Engineer: The target is a histidine-containing phosphotransfer protein from Gossypium: MVGRTEHFVQLINSYCLDVESILAQLASSFDLPEVDFSKLAALAAEVTERSSRIGAEHVRLACVDLMRACEQMQKQKFLLALDWTKTEFTQTQNKLQVLVQMERRIMRLEAKQKI

The starting binder is an antibody Fv, numbered sequentially along each chain: VH: QVQLQQSDAELVKPGASVKISCKASGYNFTLFDMHWAKQKPEQGLEWIGYINIFNDKPKYNEKFKGKATLTADKSSSTAYMQLNSLTSEDSAVYFCKRGYLGHWGQGTTLTVSS VL: DIQMTQSPASLSVSVGETVTITCRASENIEEGLAWYQQKQGKSPQLLVYAASKLLDGVPSRFSGSGSGTQYSLKINSLQSEDFGSYYCQHLGNSPRTFGGGTRLEIK

The two are predicted to dock like this:
């Protein structure tokens, strides 16, 4: 029972940390003198893949706009899509933290009942 | 829940400086730039600039270079705007805003009066 | 600098009317444009981003359109809560200037 909860928490924390890192890389890569849209598209595709694996559909859909902006080589569309992806990720992260806290509360209640 | 809580209204004399704060909660503070805007009574909005919280690099509207200084403290999740050499033209409501699409702070009224 | 020309500056209208507010950019802004509503004494609120994308929770009577240098915000069947000021902003190169605003007043 404890191992199941630790696995769930680990999956959520790993997703959140990895996506935060990728979003930071997207921002840094865009600040270069020459924008490499192929690199940006690859990073966006990685967020898409990780979001699909945990069912973060809103983040995945926002990344479609990122990849489209890269295909079209449109800087302003990319900036807006990146901000939207960060917004969707923030909402998803908050929901995932609620689930983590609910799971931890269930464990505490079960531990109290072991007597 | 995302919130941006700005410091209280200020009444100051010409020539003084003021530092307006914007405390963020409900999200990863370093993930988004913090923008600042000025609104004079019955006038439009002016974009002052932003600070990239991740790397602490500000960018300014040329009109506000030397007037405004944007900083941030990651440990307290708080962004700051300092306004120098105040004149009556600086009397306005100042807003912070998270990123391009995000929430706005409630505004801080600055009154510069002799 | 990219100049944003917003019109009209003010408009007196009745509930139920359809309103169109325009913004013209001095150069192509690639649909990098947002529309805000500001009610008296409040902070601005985002309505539309990327010229035409409606923020979740914004009533469908609002719509944005345009490309290149010409952009519009349309309000169909105006409601009493829609009165206030409206601003466009380009979100591209610095400075990220606002339009001059449109005050929407009850007739």
């Amino acid at each position: 029972m404890v191992g199941r909860t630790e696995h769930f928490v680990q999956l959520i924390n790993s997703y959140c940390l990895d996506v935060e890192s990728i979003l930071a890389q997207l921002a840094s890569s865009f600040d270069l003198p020459e924008v490499d849209f192929s690199k940006l598209a690859a990073l966006a595709a990685e967020v898409t893949e990780r979001s699909s694996r945990i069912g973060a559909e809103h983040v995945r859909l926002a990344c479609v706009d990122l990849m489209r902006a890269c295909e079209q080589m449109q800087k302003q569309k990319f900036l807006l899509a990146l901000d939207w992806t960060k917004t969707e990720f923030t909402q998803t992260q908050n929901k995932l933290q609620v689930l983590v806290q609910m799971e931890r509360r269930i464990m505490r209640l079960e531990a109290k009942q072991k007597i | 829940q995302v919130q941006l809580q700005q410091s209280d209204a200020e009444l100051v004399k010409p020539g003084a400086s003021v530092k307006i704060s914007c405390k963020a909660s409900g999200y990863n503070f370093t993930l988004f730039d913090m923008h600042w805007a000025k609104q004079k009574p019955e006038q439009g909005l002016e974009w002052i600039g932003y600070i990239n919280i991740f790397n602490d690099k500000p960018k300014y509207n040329e009109k506000f270079k030397g007037k405004a200084t944007l900083t941030a403290d990651k440990s307290s999740s708080t962004a700051y705007m300092q306004l120098n050499s105040l004149t009556s033209e600086d009397s306005a409501v100042y807003f912070c805003k998270r990123g391009y699409l995000g929430h706005w702070g409630q505004g801080t009224t600055l009154t510069v009066s002799s | 600098d990219i100049q944003m020309t917003q019109s009209p500056a003010s408009l007196s209208v009745s509930v139920g009317e359809t309103v169109t507010i325009t913004c013209r950019a001095s150069e192509n802004i690639e649909e990098g444009l947002a529309w805000y509503q500001q009610k008296q004494g409040k902070s601005p609120q985002l309505l539309v981003y990327a010229a035409s994308k409606l923020l979740d929770g914004v009533p469908s009577r609002f719509s944005g359109s345009g490309s290149g240098t010409q952009y519009s915000l349309k309000i169909n069947s105006l409601q009493s809560e829609d009165f206030g000021s409206y601003y466009c902003q380009h979100l591209g190169n610095s400075p990220r200037t606002f339009g001059g605003g449109t005050r929407l007043e009850i007739k």

Where does it sit?

Analyst: On a mostly helical surface. Heavy-chain CDR-H3 covers target Leu79, Leu80, Asp83 and Trp84, while CDR-H1 reaches Glu20, Leu23, Lys86 and Phe89. Light-chain Glu31 and Lys53 form salt bridges with target Lys77 and Asp65. Every structure and binding verdict here comes from computation, not measurement. Each mutant is built on, and compared with, the best design so far, the incumbent.

Engineer: What does heavy-chain Leu31Ile do?

Analyst: Predicted affinity is about the same, so the incumbent stays. This CDR-H1 residue still packs against target Lys86 and Phe89 and keeps its backbone hydrogen bond to Lys86, but trades Leu23 for Glu20. Light-chain Asn93 also gains a hydrogen bond to target Lys75. Either branched shape seems to fit.

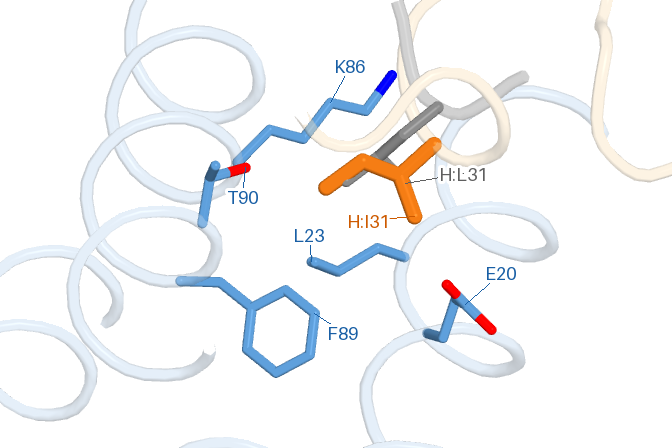
Heavy-chain Leu31Ile near target Glu20, Leu23, Lys86 and Phe89, with the old side chain gray, the new one orange and target residues blue. These views use one predicted model apiece and draw its polar contacts as dashes; some don't hold up in repeat predictions, and the text doesn't count them.

Engineer: And light-chain Ile29Asp, in CDR-L1?

Analyst: Computed binding goes down sharply, and the mutation is dropped. Isoleucine only grazes target Gln76, and the mutant has no reliable pose to inspect. Hydrophobic residues here commonly anchor the loop, so a charge may unsettle it.

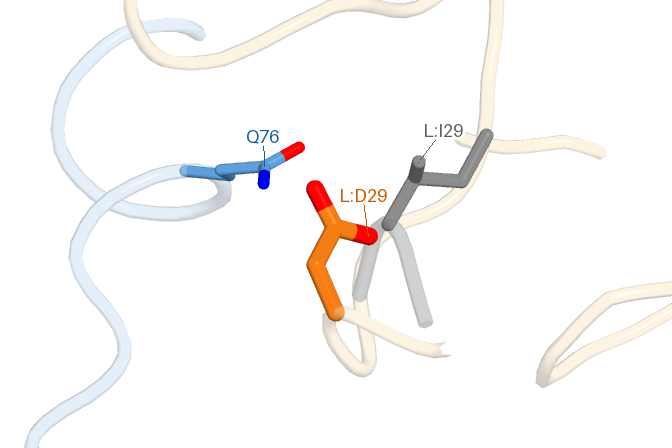
Light-chain Ile29Asp overlaid on the earlier design's pose, near target Gln76.

Engineer: What about heavy-chain Phe32Arg?

Analyst: It is a far poorer predicted binder and is set aside. The CDR-H1 phenylalanine lies against target Lys86, whereas the arginine mutant cannot be placed with confidence. Swapping a ring for a positive charge beside a lysine is a plausible cause.

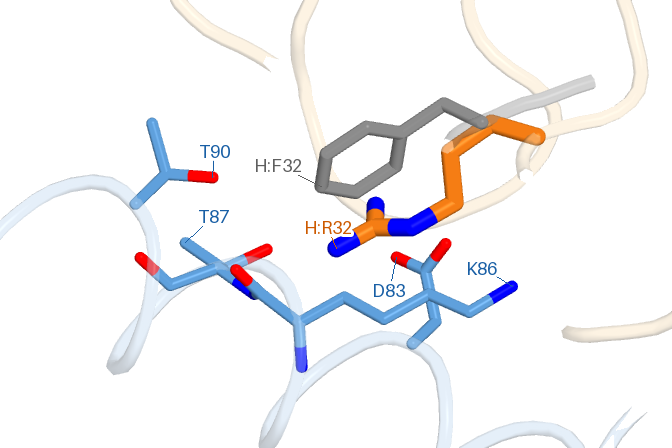
Heavy-chain Phe32Arg overlaid on the earlier design's pose, near target Asp83, Lys86, Thr87 and Thr90.

Engineer: Suppose heavy-chain Gly102Tyr comes with light-chain Leu33Ile?

Analyst: Predicted binding hardly moves, and neither is kept. In CDR-H3, the glycine just brushes target Asp83, while tyrosine rests against Trp84. Light-chain position 33 has no lasting target contact either way. The added aromatic packing brings the pair no evident benefit.

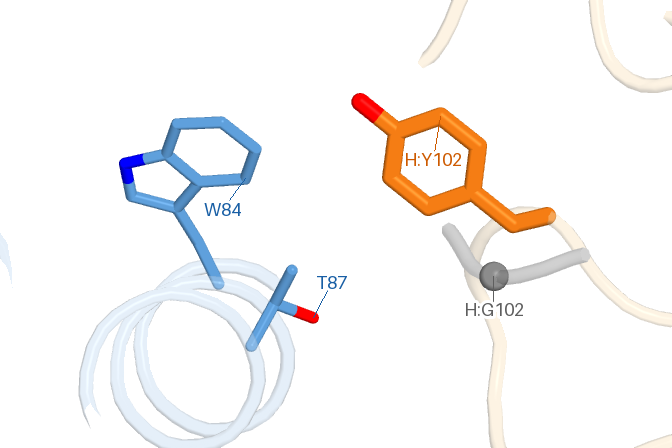
Heavy-chain Gly102Tyr near target Trp84 and Thr87.

Engineer: How does heavy-chain Tyr100Phe fare?

Analyst: Computed binding holds level, so tyrosine stays. Both rings pack against target Leu79 and Asp83 from CDR-H3, although the mutant lacks the backbone hydrogen bond to Asp83. The hydroxyl appears dispensable.

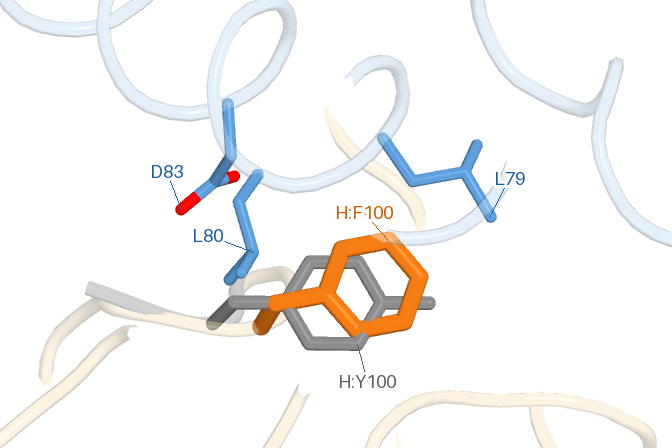
Heavy-chain Tyr100Phe near target Leu79, Leu80 and Asp83.

Engineer: What happens with light-chain Leu91Phe?

Analyst: Predicted affinity is higher, and this mutant becomes the incumbent. The CDR-L3 residue sits against target Leu80 before and after. With the partner unchanged, the likely explanation is that a broader ring covers that hydrophobic side chain more fully.

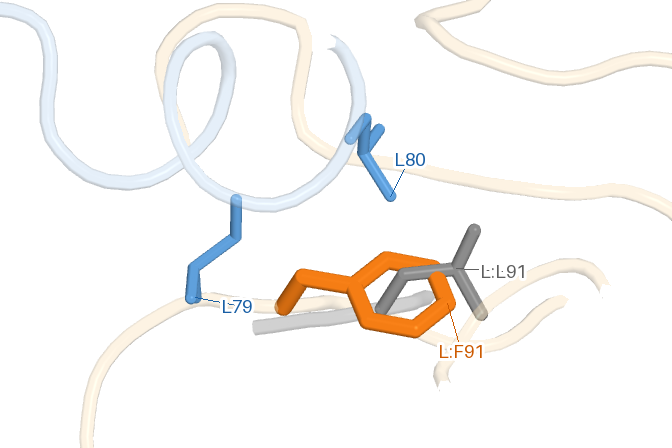
Light-chain Leu91Phe near target Leu79 and Leu80.

Engineer: And heavy-chain Phe54Arg, in CDR-H2?

Analyst: It is expected to be a stronger binder, so arginine is carried forward. Phenylalanine touches target Ala24 in the starting design but has no stable contact in the incumbent, and arginine restores that packing. A long, flexible, charged side chain may suit this edge better, though so modest a contact hardly explains the gain.

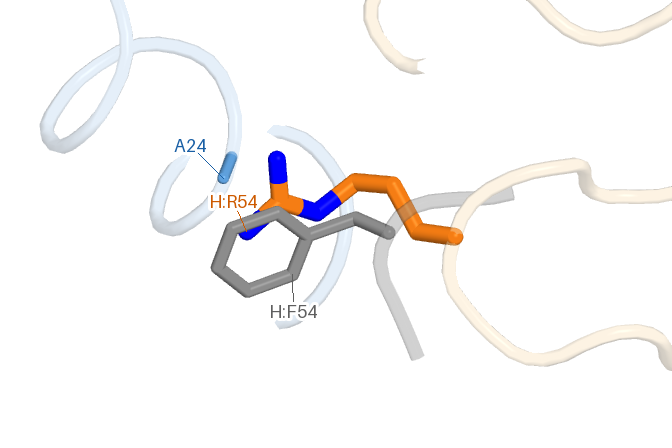
Heavy-chain Phe54Arg near target Ala24.

Engineer: What comes of light-chain Gly92Tyr?

Analyst: Predicted binding is much weaker, and glycine remains. Glycine scarcely reaches target Gln76 from CDR-L3, whereas tyrosine packs against it and adds a backbone hydrogen bond. However, light-chain Glu31 loses its packing and salt bridge with target Lys77, and heavy-chain Leu31 loses its packing on Lys86. Losses in both chains suggest that the bulky ring shifts the whole fit.

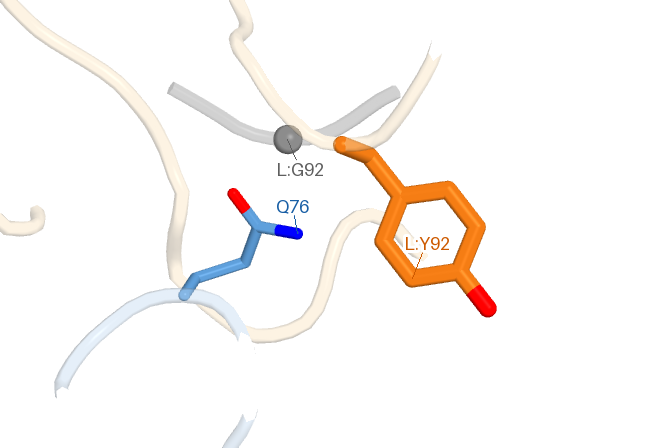
Light-chain Gly92Tyr near target Gln76.

Engineer: How about heavy-chain Tyr100Leu together with light-chain Gly32Val?

Analyst: Computed binding goes up, and both join the incumbent. Leucine keeps the tyrosine's packing on target Leu79 and Asp83 and the backbone hydrogen bond to Asp83, while adding Leu80. In CDR-L1, valine fits against target Gln76, Lys77 and Leu80, where glycine makes only glancing contact. Heavy-chain Leu101 picks up packing on target Trp84, though light-chain Glu31 stops packing on Lys77. Fuller enclosure of Leu80 probably helps, but this mutant cannot divide the credit.

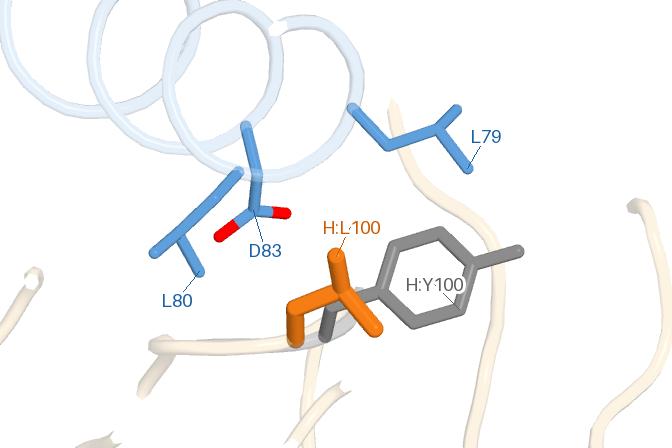
Heavy-chain Tyr100Leu near target Leu79, Leu80 and Asp83.

Engineer: What does heavy-chain Phe32Tyr give?

Analyst: Much the same predicted affinity, so phenylalanine stays. It packs on target Lys86 and Thr87. Tyrosine keeps the Lys86 packing and hydrogen-bonds to Thr90 and the backbone of Lys86 and Thr87, while heavy-chain Leu31 gains contact with target Phe89. The new bonds may only repay the cost of taking polar groups out of water.

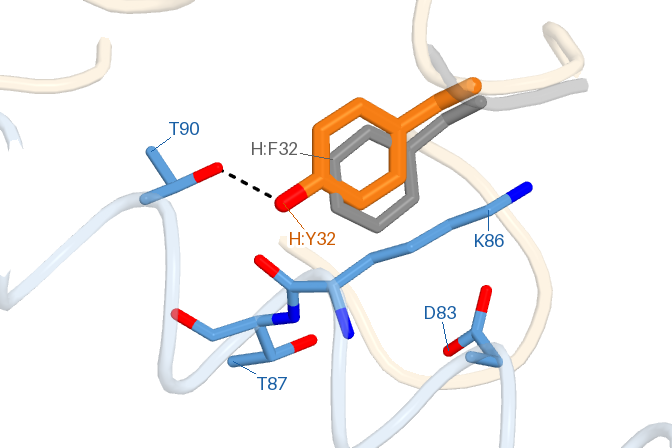
Heavy-chain Phe32Tyr near target Asp83, Lys86, Thr87 and Thr90.

Engineer: And light-chain Glu30Asp?

Analyst: Computed binding is essentially unchanged, and the mutation is not adopted. Either acid only skims target Gln74 and Lys77 from CDR-L1. Neighboring light-chain Glu31 loses its salt bridge with Lys77, which suggests that this pairing is not decisive by itself.

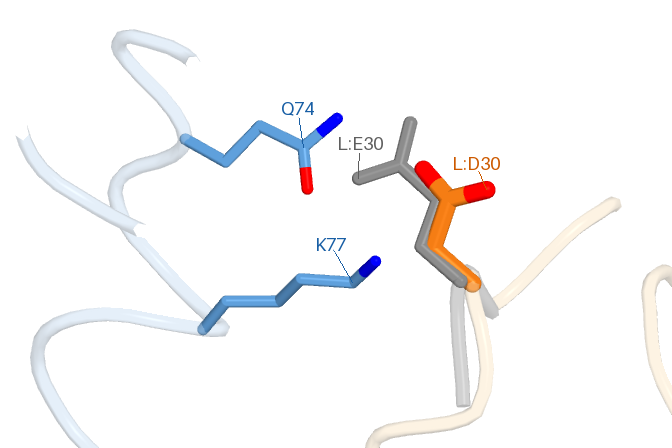
Light-chain Glu30Asp near target Gln74 and Lys77.

Engineer: What if light-chain Gly92Ser and Ser94Thr are combined?

Analyst: The mutant is a comparable predicted binder, and the incumbent stands. Serine, like glycine, hardly meets target Gln76, and position 94 has no consistent contact before or after. Position 92 seems to have room for a small side chain, though not for tyrosine.

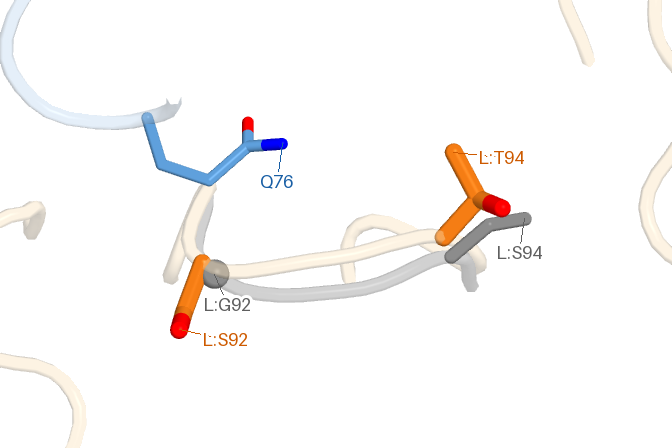
Light-chain Gly92Ser and Ser94Thr, with target Gln76.

Engineer: How does light-chain Leu55Lys turn out?

Analyst: Predicted binding is about as strong, and leucine is retained. It packs on target Trp84 from CDR-L2, while lysine makes only faint contact. That packing apparently contributes little.

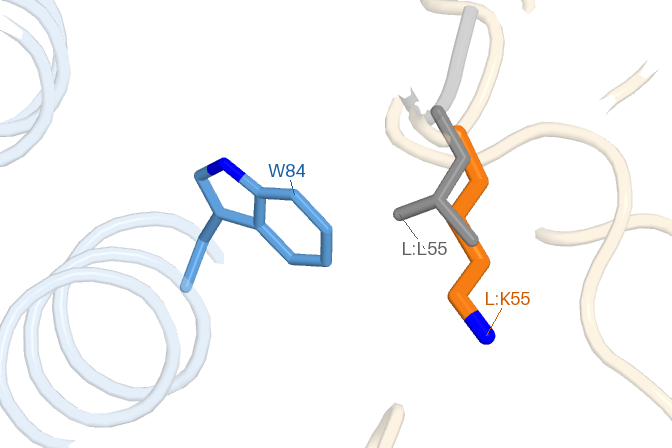
Light-chain Leu55Lys near target Trp84.

Engineer: What about light-chain Glu30Ser?

Analyst: There is no real shift in predicted affinity, so glutamate stays. Its marginal contact with target Gln74 and Lys77 shrinks to Lys77 alone. Since both shortening the acid and removing its charge are tolerated, this position looks peripheral.

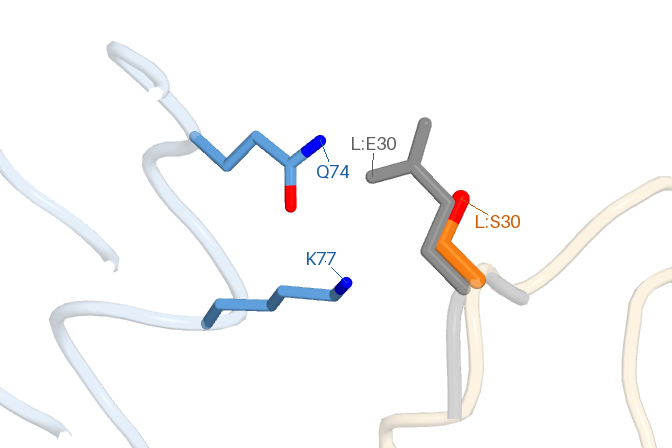
Light-chain Glu30Ser near target Gln74 and Lys77.

Engineer: And heavy-chain Leu100Tyr?

Analyst: It is expected to be a much weaker binder, so leucine is kept. Tyrosine preserves the packing on target Leu79 and Asp83 and the backbone hydrogen bond, but gives up Leu80. This reversal isolates the leucine and shows that it matters alongside light-chain Val32. Aromatic rings serve adequately here when light-chain position 32 is glycine, so valine may leave too little room for one. Valine's own contribution is not separated out.

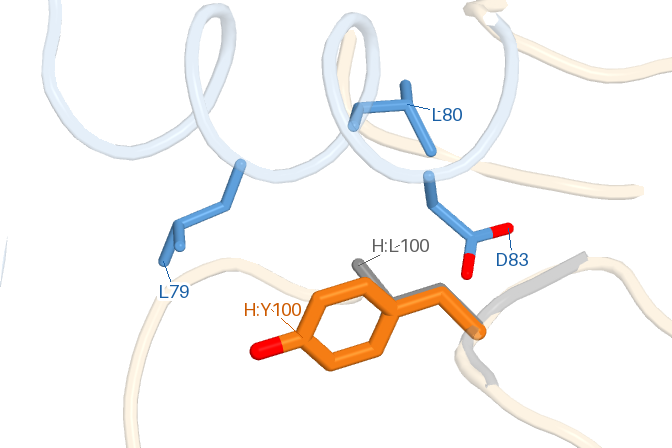
Heavy-chain Leu100Tyr near target Leu79, Leu80 and Asp83.

Engineer: Which design is best overall?

Analyst: The one carrying heavy-chain Phe54Arg and Tyr100Leu with light-chain Gly32Val and Leu91Phe: VH: QVQLQQSDAELVKPGASVKISCKASGYNFTLFDMHWAKQKPEQGLEWIGYINIRNDKPKYNEKFKGKATLTADKSSSTAYMQLNSLTSEDSAVYFCKRGLLGHWGQGTTLTVSS VL: DIQMTQSPASLSVSVGETVTITCRASENIEEVLAWYQQKQGKSPQLLVYAASKLLDGVPSRFSGSGSGTQYSLKINSLQSEDFGSYYCQHFGNSPRTFGGGTRLEIK

Its predicted affinity is far higher than the starting design's, and its interface is modelled with confidence. Here heavy-chain Arg54 forms a salt bridge with target Asp31, another possible reason that arginine suits the position.

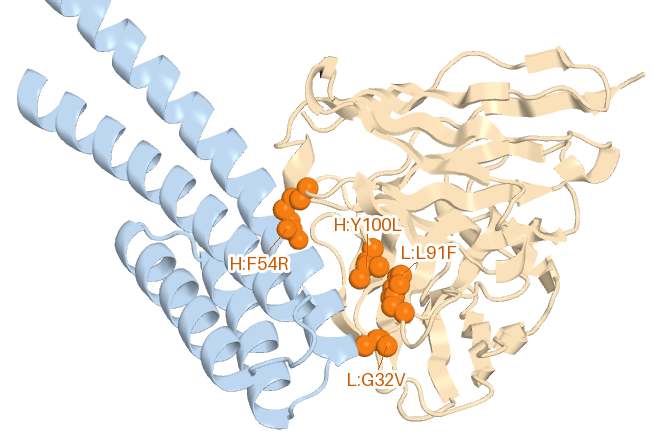
The whole final complex, with the target pale blue, the binder pale orange and side chains that differ from the start as orange spheres.

Engineer: So what does this target want from a binder?

Analyst: The predictions favor close hydrophobic packing around target Leu80, from heavy-chain Leu100 and Leu101 and light-chain Val32 and Phe91. The backbone at heavy-chain 100 and 101 hydrogen-bonds to target Asp83, and Leu101 shares target Trp84 with light-chain Tyr49. Beside target Lys86, they favor leucine or isoleucine at heavy-chain 31 and an aromatic ring at 32. Complementary charges line the edges: heavy-chain Arg54 with target Asp31, and light-chain Lys53 and Glu31 with target Asp65 and Lys77. Light-chain 30 and 55 tolerate the substitutions tried.

The predictions argue against aspartate at light-chain 29, arginine at heavy-chain 32, a bulky ring at light-chain 92, and tyrosine at heavy-chain 100 once light-chain Val32 is present. They reward side chains that fit together around Leu80, while extra hydrogen bonds alone bring no computed gain.